Engineer: How does a small protein grip a site that combines an exposed strand edge, a hydrophobic patch and scattered acidic side chains? That is the problem posed by this DUF6036 domain-containing protein from Bacteria candidate phyla.

The target sequence is: MNKDLKEFLKSFNAQKVEYMIVGGIAVAYYGYPRYTGDIDVWVKKSRENANKIISAINNFGYAGLDLSIEELIKDNMVFQLGVEPNRIDMITDVDGLTYDEAEKNKKEVLIEDVETYMISLADLKKNKKASGRHKDLEDIENLP

The starting minibinder, 92 residues long, is: SLRRRLREILEAFPELPPFIIKDNREAARRDPAITDEERRVLLEEFGLSEEEVGQLRTLAIAIAARREYKDPRIREVQRRAEAFLAELRRSR

A model of the two together, with the target as the first chain:
Amino acid sequence: MNKDLKEFLKSFNAQKVEYMIVGGIAVAYYGYPRYTGDIDVWVKKSRENANKIISAINNFGYAGLDLSIEELIKDNMVFQLGVEPNRIDMITDVDGLTYDEAEKNKKEVLIEDVETYMISLADLKKNKKASGRHKDLEDIENLP
Amino acid sequence: SLRRRLREILEAFPELPPFIIKDNREAARRDPAITDEERRVLLEEFGLSEEEVGQLRTLAIAIAARREYKDPRIREVQRRAEAFLAELRRSR
């Protein structure tokens, strides 16, 4: 069975998961397409959304992963998938923004011909500035 | 050579049972399974594709999570990946 980013995003969309793509893939989208880091998916912390995430993961074909609502609503978590697509991290927070603030500005974009939600350019810059690592500040310099 | 050992790992890359690692975001950023510099080296110096780096990352995550596999083929590739990463880190 071929599992990839397209099928992951389709499953999230089918279950109406609330999410935004952030991090390096967002930098590549707005700036230079040479960034090749992990794909960071920012998920809304709510019990309703946690249920949707679990359903989407199950429907994607990975039923039985040890994932619970209680874990998905905790602050400052990362969930690193050791499955296909093996470059996906789900995160519950980013620096410098709340989900509700960023959601208002989110962009609908195409990734592998799938409609997805992405952090806005302005919010991406706020996030990178608040993170403040050398790499993050370097990313800002390469954004329009 | 490190290049030959890496090629052998990727040619033998196993079908891993799916797993998920849960961690504090800041802790994971401080101690990633594959650092940004290591990723750059693998892409630029070893000539790996993004997919190949992703495969090695999956093994690195499994190693860091101390996952034990019953399949001896998976165990051997995991051991080779661990040894490769250790040597890569020493040579840098």
């Amino acid at each position: 069975m071929n599992k990839d980013l397209k099928e992951f995003l389709k499953s999230f969309n089918a279950q109406k998961v609330e999410y935004m793509i952030v991090g390096g893939i967002a930098v590549a989208y707005y700036g230079y397409p040479r960034y090749t880091g992990d794909i960071d998916v920012w998920v809304k912390k709510s019990r309703e959304n946690a249920n949707k995430i679990i359903s989407a993961i199950n429907n994607f074909g990975y039923a039985g992963l040890d994932l619970s609502i209680e874990e998905l609503i905790k602050d400052n978590m990362v969930f690193q998938l050791g499955v296909e697509p093996n470059r996906i991290d789900m995160i519950t927070d980013v620096d410098g923004l709340t989900y509700d603030e960023a959601e208002k500005n989110k962009k609908e974009v195409l990734i592998e011909d799938v409609e997805t939600y992405m952090i806005s350019l302005a919010d991406l810059k706020k996030n990178k500035k608040a993170s403040g690592r050398h790499k993050d500040l370097e990313d800002i310099e390469n954004l329009p | 050579s490190l290049r030959r050992r890496l090629r052998e790992i990727l040619e033998a890359f196993p079908e891993l049972p799916p797993f998920i690692i849960k961690d504090n975001r800041e802790a994971a950023r401080r101690d990633p399974a594959i650092t940004d510099e290591e990723r750059r080296v693998l892409l630029e110096e070893f000539g790996l594709s993004e997919e190949e780096v992703g495969q090695l990352r999956t093994l690195a995550i499994a190693i860091a999570a101390r996952r034990e596999y019953k399949d001896p083929r998976i165990r051997e590739v995991q051991r080779r990946a661990e040894a490769f990463l250790a040597e890569l880190r020493r040579s840098r």

Analyst: All structures and outcomes here are computed predictions, untested by experiment. Initially, the binder's strand pairs with the target's, backbone to backbone: binder F19, I21 and D23 meet target G82, Q80 and V78. Binder I20 rests on target L67, F79 and L81, while helical arginines R25, R29 and R57 reach target aspartates. Each design is compared with the incumbent, the best so far.

Engineer: Give me a call on I21→T with K22→I, both in the binder's strand: keep, cut, or indifferent?

Analyst: Indifferent; predicted binding is flat, so the starting design stays. T21 adds a hydrogen bond to target Q80. I22 still touches target F79 but gives up lysine's salt bridges to D66 and E71, and the binder moves. Gains and losses may cancel.

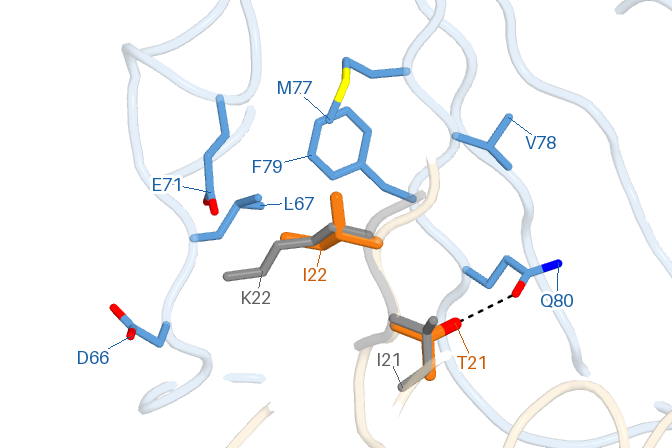
K22→I and I21→T near target D66, E71, F79 and Q80, with old side chains gray, new ones orange and target residues blue. Throughout, dashed lines are the polar contacts of just the one model drawn; the description keeps to bonds found in a majority of the models.

Engineer: Do I20→V and I21→V make the predicted association less stable?

Analyst: No, it becomes far more stable in the model, and this is the new incumbent. V20 retains target L67, F79 and L81 and adds D66; V21 preserves the backbone bond to Q80, which binder I61 now touches too. Valine suits strands and is smaller than isoleucine, perhaps allowing a closer fit, though neither replacement can claim the credit alone.

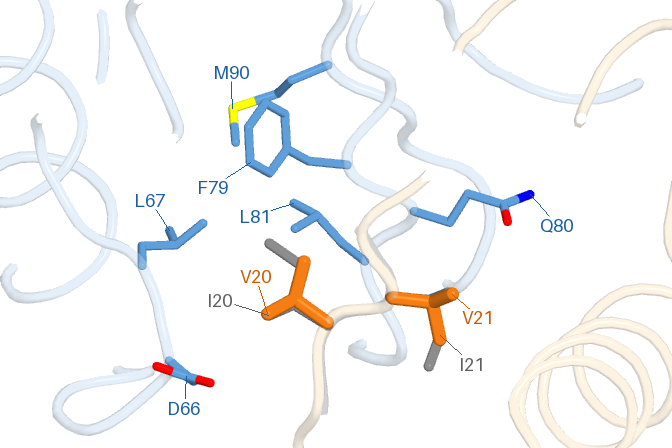
I20→V and I21→V beside target D66, L67, F79, Q80 and L81.

Engineer: Do P18→T and K22→Y cost us any predicted binding?

Analyst: Yes, a great deal is predicted to be lost. In the incumbent, P18, in the loop before the strand, lies against target Y62 and V83, and K22 pairs with D66 and E71. The variant has no reliable placement, so its contacts cannot explain the loss.

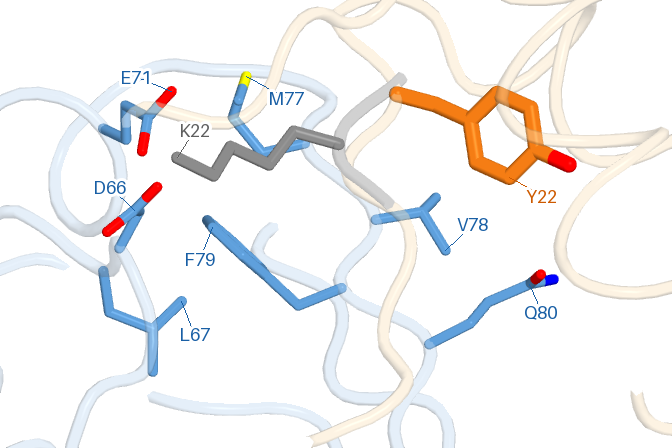
K22→Y near target D66, E71 and F79.

Engineer: Should I expect F19→I with K22→V to leave binding intact, or change it?

Analyst: Expect a large change for the worse. Binder F19 both touches and hydrogen-bonds to target G82, and valine cannot reproduce K22's salt bridges. Both new residues favor strands, yet the model cannot place this binder with confidence, leaving the cause open.

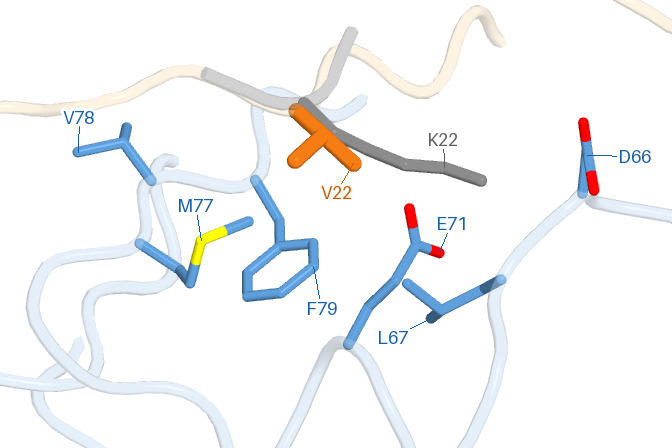
K22→V near target D66, E71 and F79.

Engineer: What is the call on K22→F with R29→D in the second helix?

Analyst: Cut; predicted binding worsens greatly. D29 pairs with target R133 but surrenders arginine's salt bridges to D95 and D136. F22 leaves target D66 and E71 for V78 and Q80, while binder F19 loses G82, suggesting that the strand slips out of register.

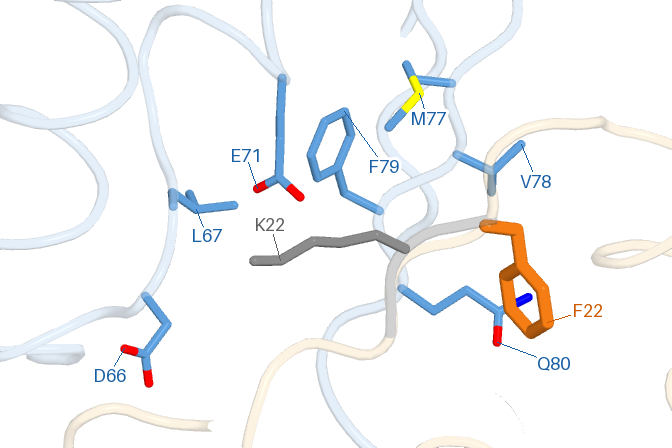
K22→F among target D66, E71, V78 and Q80.

Engineer: Do E26→D and D36→E, in the second and third helices, destabilize the modelled complex?

Analyst: Yes, it is predicted to be far less stable. Position 26 no longer sits near the like charge of target D95, but position 36 loses its salt bridge to target K135. The binder repositions and F19 parts from target G82. Conserving charge apparently does not conserve geometry.

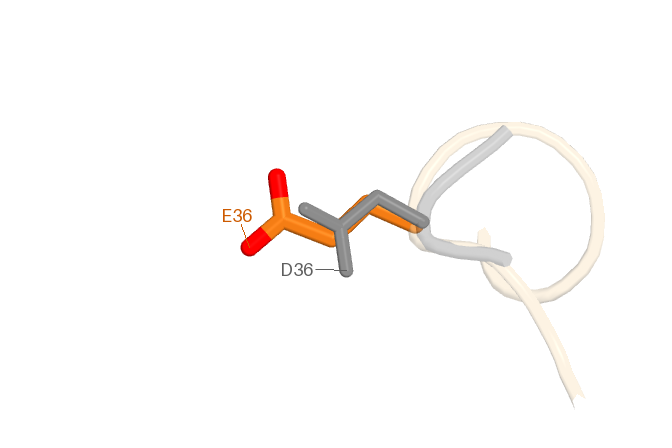
D36→E, with the old binder overlaid on the new pose and no target residue close enough to draw.

Engineer: Is there a predicted cost to V20→H with K22→H?

Analyst: Yes, a large one in the model. H20 loses target F79, and H22 touches E71, M77 and F79 without lysine's salt bridges, as the binder settles differently. Histidine is polar and mostly uncharged, so it plausibly serves neither the hydrophobic patch nor the acids well.

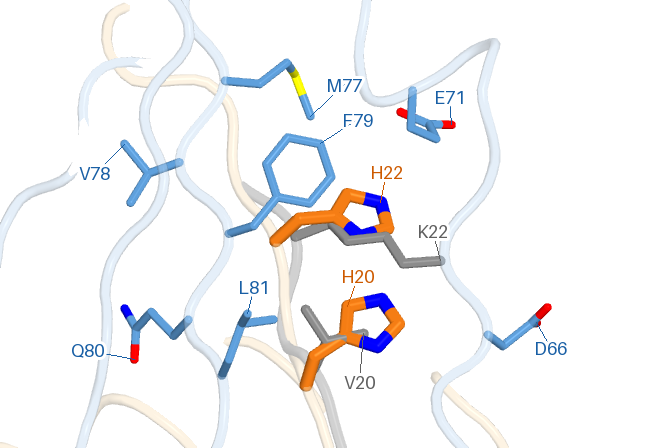
V20→H and K22→H near target D66, E71, F79 and L81.

Engineer: Would you expect F19→L with V21→L to preserve binding or alter it?

Analyst: Alter it, much for the worse by prediction. These binder positions supply backbone bonds to target G82 and Q80. Leucine favors strands less than valine does, which could matter, but no trustworthy arrangement emerges to support that explanation.

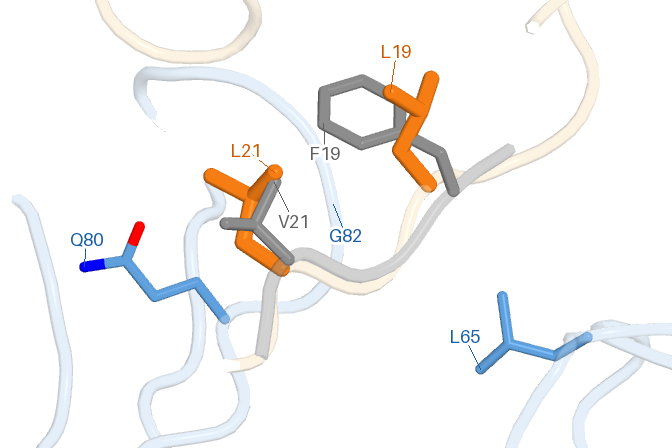
F19→L and V21→L beside target L65, Q80 and G82.

Engineer: D36→Y by itself: keep, cut, or indifferent?

Analyst: Cut; predicted binding worsens. Aspartate forms a salt bridge with target K135, whereas tyrosine finds no lasting partner. Some contacts elsewhere also rearrange, but this single replacement suggests that the charge pair contributes.

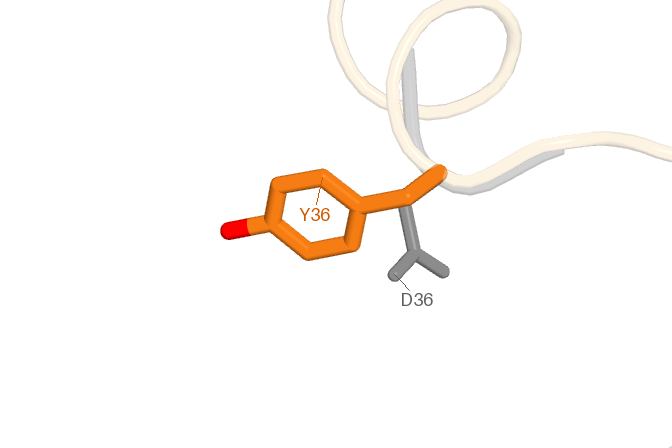
D36→Y, with the old binder overlaid on the new pose and no target residue within drawing range.

Engineer: Do K22→H and D23→T make the computed association less stable?

Analyst: Yes, far less stable, as modelled. T23 preserves the backbone bond to target V78, and H22 hydrogen-bonds to E71, but lysine's salt bridges disappear. The binder shifts, taking V20 away from target D66 and L67. One hydrogen bond seems a poor exchange.

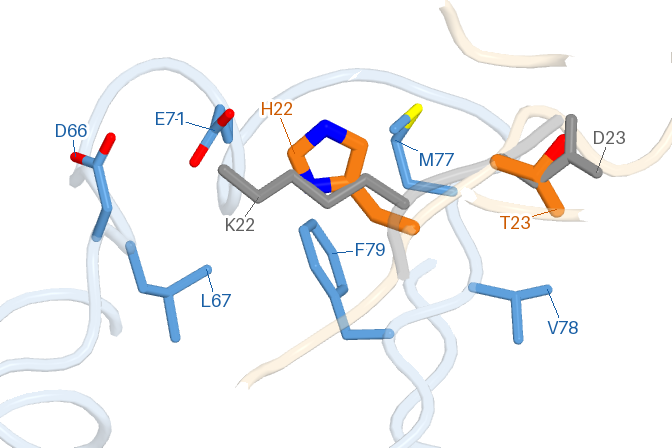
K22→H and D23→T near target D66, E71, V78 and F79.

Engineer: Does D23→R cost us anything in predicted binding?

Analyst: No, it gains predicted binding and becomes the incumbent, carrying both valines forward. Position 23 makes the same backbone bond to target V78, while binder R25 gains contact with target V94 and binder D36 sits more snugly against K135. R23 forms no salt bridge, so the contacts explain little; a positive charge may simply suit this acidic surface.

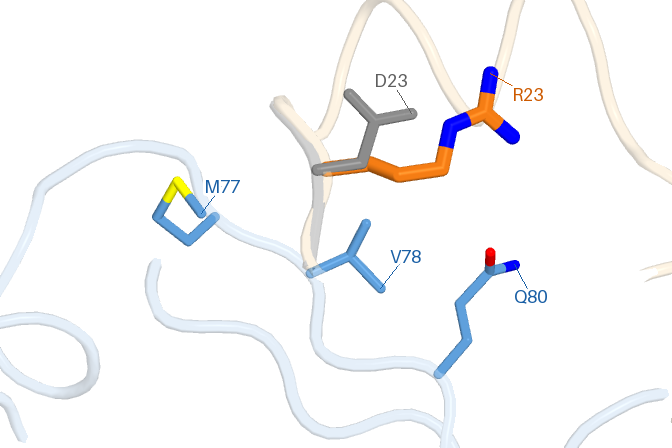
D23→R beside target M77, V78 and Q80.

Engineer: Should I expect V20→I with E50→D, in the fourth helix, to leave binding intact?

Analyst: No, expect a change for the worse. I20 holds the hydrophobic patch but loses target D66. The shorter D50 drops glutamate's hydrogen bond to the backbone of target T36 and only grazes R87. Either loss could be responsible.

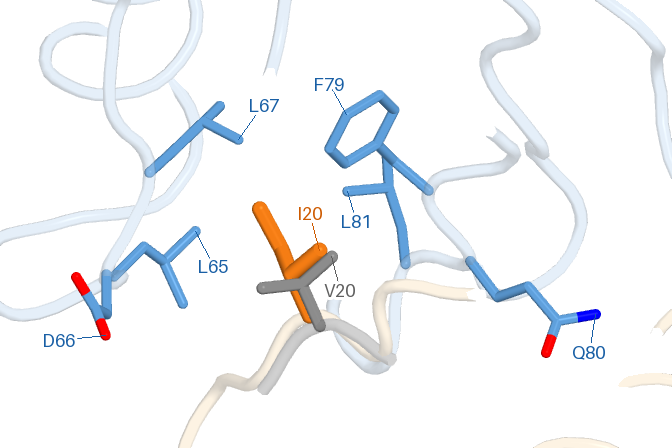
V20→I against target L65, D66, L67, F79 and L81.

Engineer: Your call on R57→K with I61→F, both in the fourth helix?

Analyst: Cut; predicted binding falls sharply. Arginine bridges target D38 and D89, whereas lysine retains only the D38 pairing. F61 adds target R87 to its Q80 contact, but binder T58 loses its hydrogen bond to N86. Arginine's broad charged group may be needed to span both acids, although the bulkier phenylalanine could also be at fault.

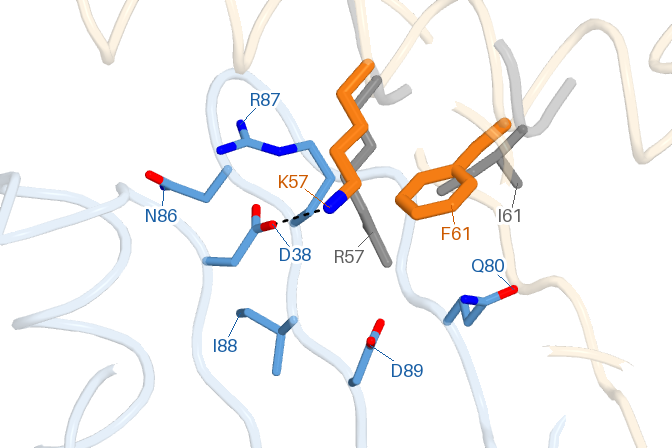
R57→K and I61→F near target D38, Q80, R87 and D89.

Engineer: Do V20→W and V21→E weaken the predicted association?

Analyst: Yes, it becomes far less stable in the model. W20 reaches deeper, to target F8, I57 and M90, but abandons D66 and L67. E21 keeps the backbone bond to Q80 while adding negative charge to an already acidic interface. The ring's extra contacts do not translate into a better design in this pairing.

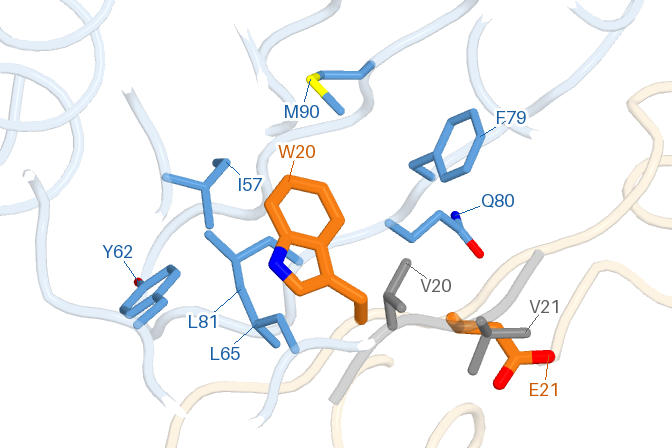
V20→W and V21→E among target I57, L65, F79, Q80, L81 and M90.

Engineer: Does A83→R, in the fifth helix, carry a predicted cost?

Analyst: No cost; predicted binding holds, and the incumbent stays. Neither alanine nor arginine touches the target consistently here, so added positive charge apparently does little away from the interface.

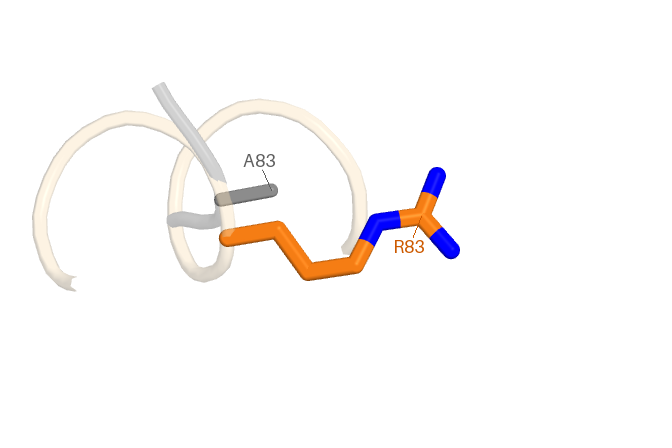
A83→R, with no target residue near enough to draw.

Engineer: Do you expect N24→R with E44→Q to leave binding as it is?

Analyst: No, the predicted change is for the worse. At the strand's end, binder position 24 only brushes the target around N76, before and after. In the third helix, E44 leans on target Y35, and glutamine loses that contact. This may explain the decline, but the replacements are not separated.

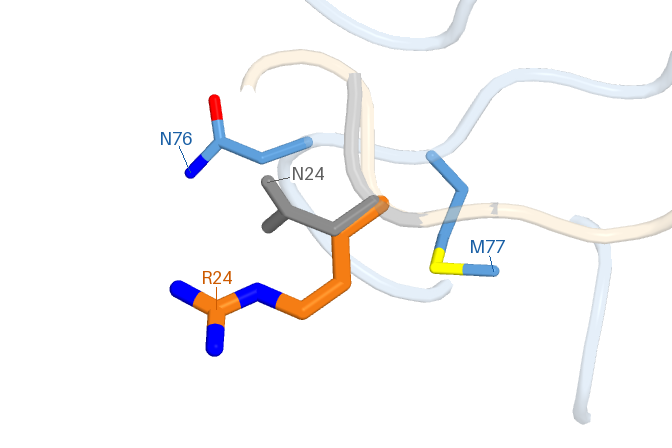
N24→R near target N76 and M77.

Engineer: Keep, cut, or indifferent on K22→L with D36→I?

Analyst: Cut; predicted binding worsens greatly. L22 touches target E71, M77 and F79 but cannot form salt bridges, and I36 lets go of target K135. Binder R57 also loses its pairing with D89. Hydrophobic side chains seem poor substitutes for these charged partners.

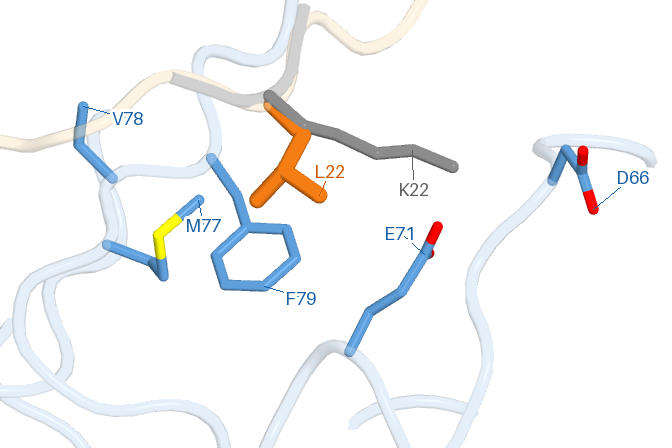
K22→L among target D66, E71, M77 and F79.

Engineer: Is the modelled association less stable with N24→W and I61→Y?

Analyst: Yes, far less so in the prediction. Binder N24 skims target N76 and V78, and I61 rests against Q80. Large rings might crowd those spots, but the variant's position is too uncertain to tell.

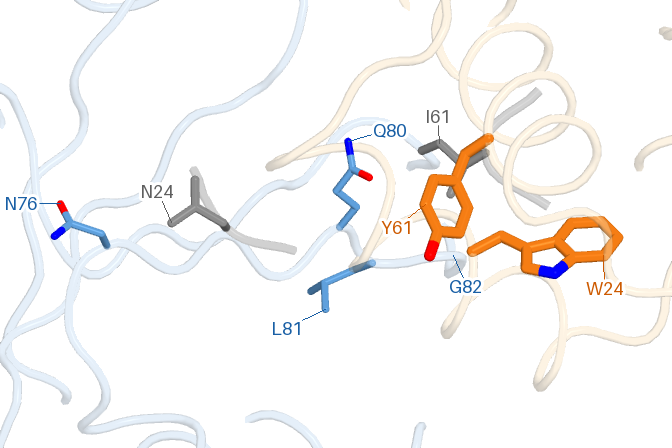
I61→Y and N24→W near target N76, Q80, L81 and G82, with the variant overlaid on the earlier design's pose.

Engineer: Does K22→F alone cost us predicted binding?

Analyst: Yes, a large amount is predicted to be lost. F22 lies against target E71, M77 and F79, but the salt bridges and the hydrogen bond to D66's backbone vanish. The binder moves, and F19 loses its backbone bond to target G82. Lysine probably helps position the strand, although the neutral result for K22→I with I21→T shows it is not indispensable in every setting.

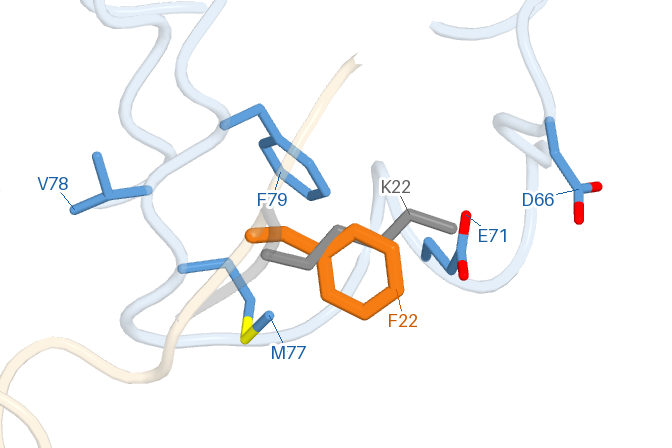
K22→F beside target D66, E71, M77 and F79.

Engineer: Which design comes out best overall?

Analyst: The one carrying I20→V, I21→V and D23→R, which is predicted to bind far better than the start and has a confidently modelled interface.

Its sequence is: SLRRRLREILEAFPELPPFVVKRNREAARRDPAITDEERRVLLEEFGLSEEEVGQLRTLAIAIAARREYKDPRIREVQRRAEAFLAELRRSR

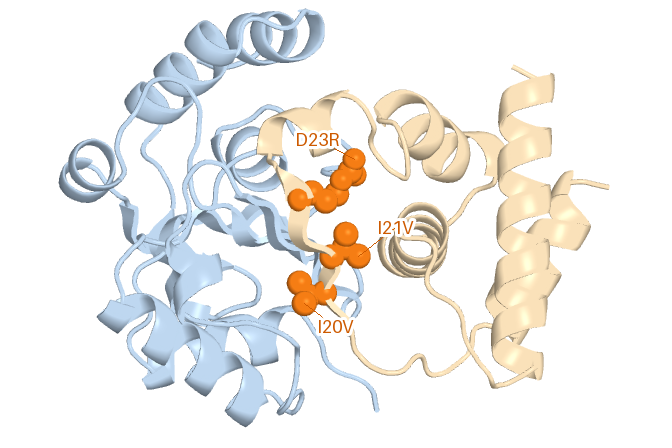
The whole final complex, with the target pale blue, the binder pale orange and side chains that differ from the start shown as orange spheres.

Engineer: So what does this target want from a binder?

Analyst: The predictions favor a strand whose positions 19, 21 and 23 pair with the backbone of target G82, Q80 and V78. They favor compact valines at 20 and 21, with V20 on the patch formed by target L65, L67, F79 and L81, and arginine over aspartate at 23. Lysine is preferred at 22, where it touches target F79 while pairing with D66 and E71.

From the helices, the favored design sets R25 and R29 against target D95, R57 between D38 and D89, and D36 against K135. It also retains E44 on target Y35 and E50 at the backbone of T36, though the evidence for those, as for R29 and R57, comes from paired replacements, and R25 is never varied.

The clearest things to avoid, by prediction, are phenylalanine at 22 and tyrosine at 36, each of which sacrifices charge pairing. Designs with rings at 20, 24 or 61 also fare poorly, always alongside another replacement, and even conservative swaps deserve caution where a side chain's length or shape lets it reach its partner.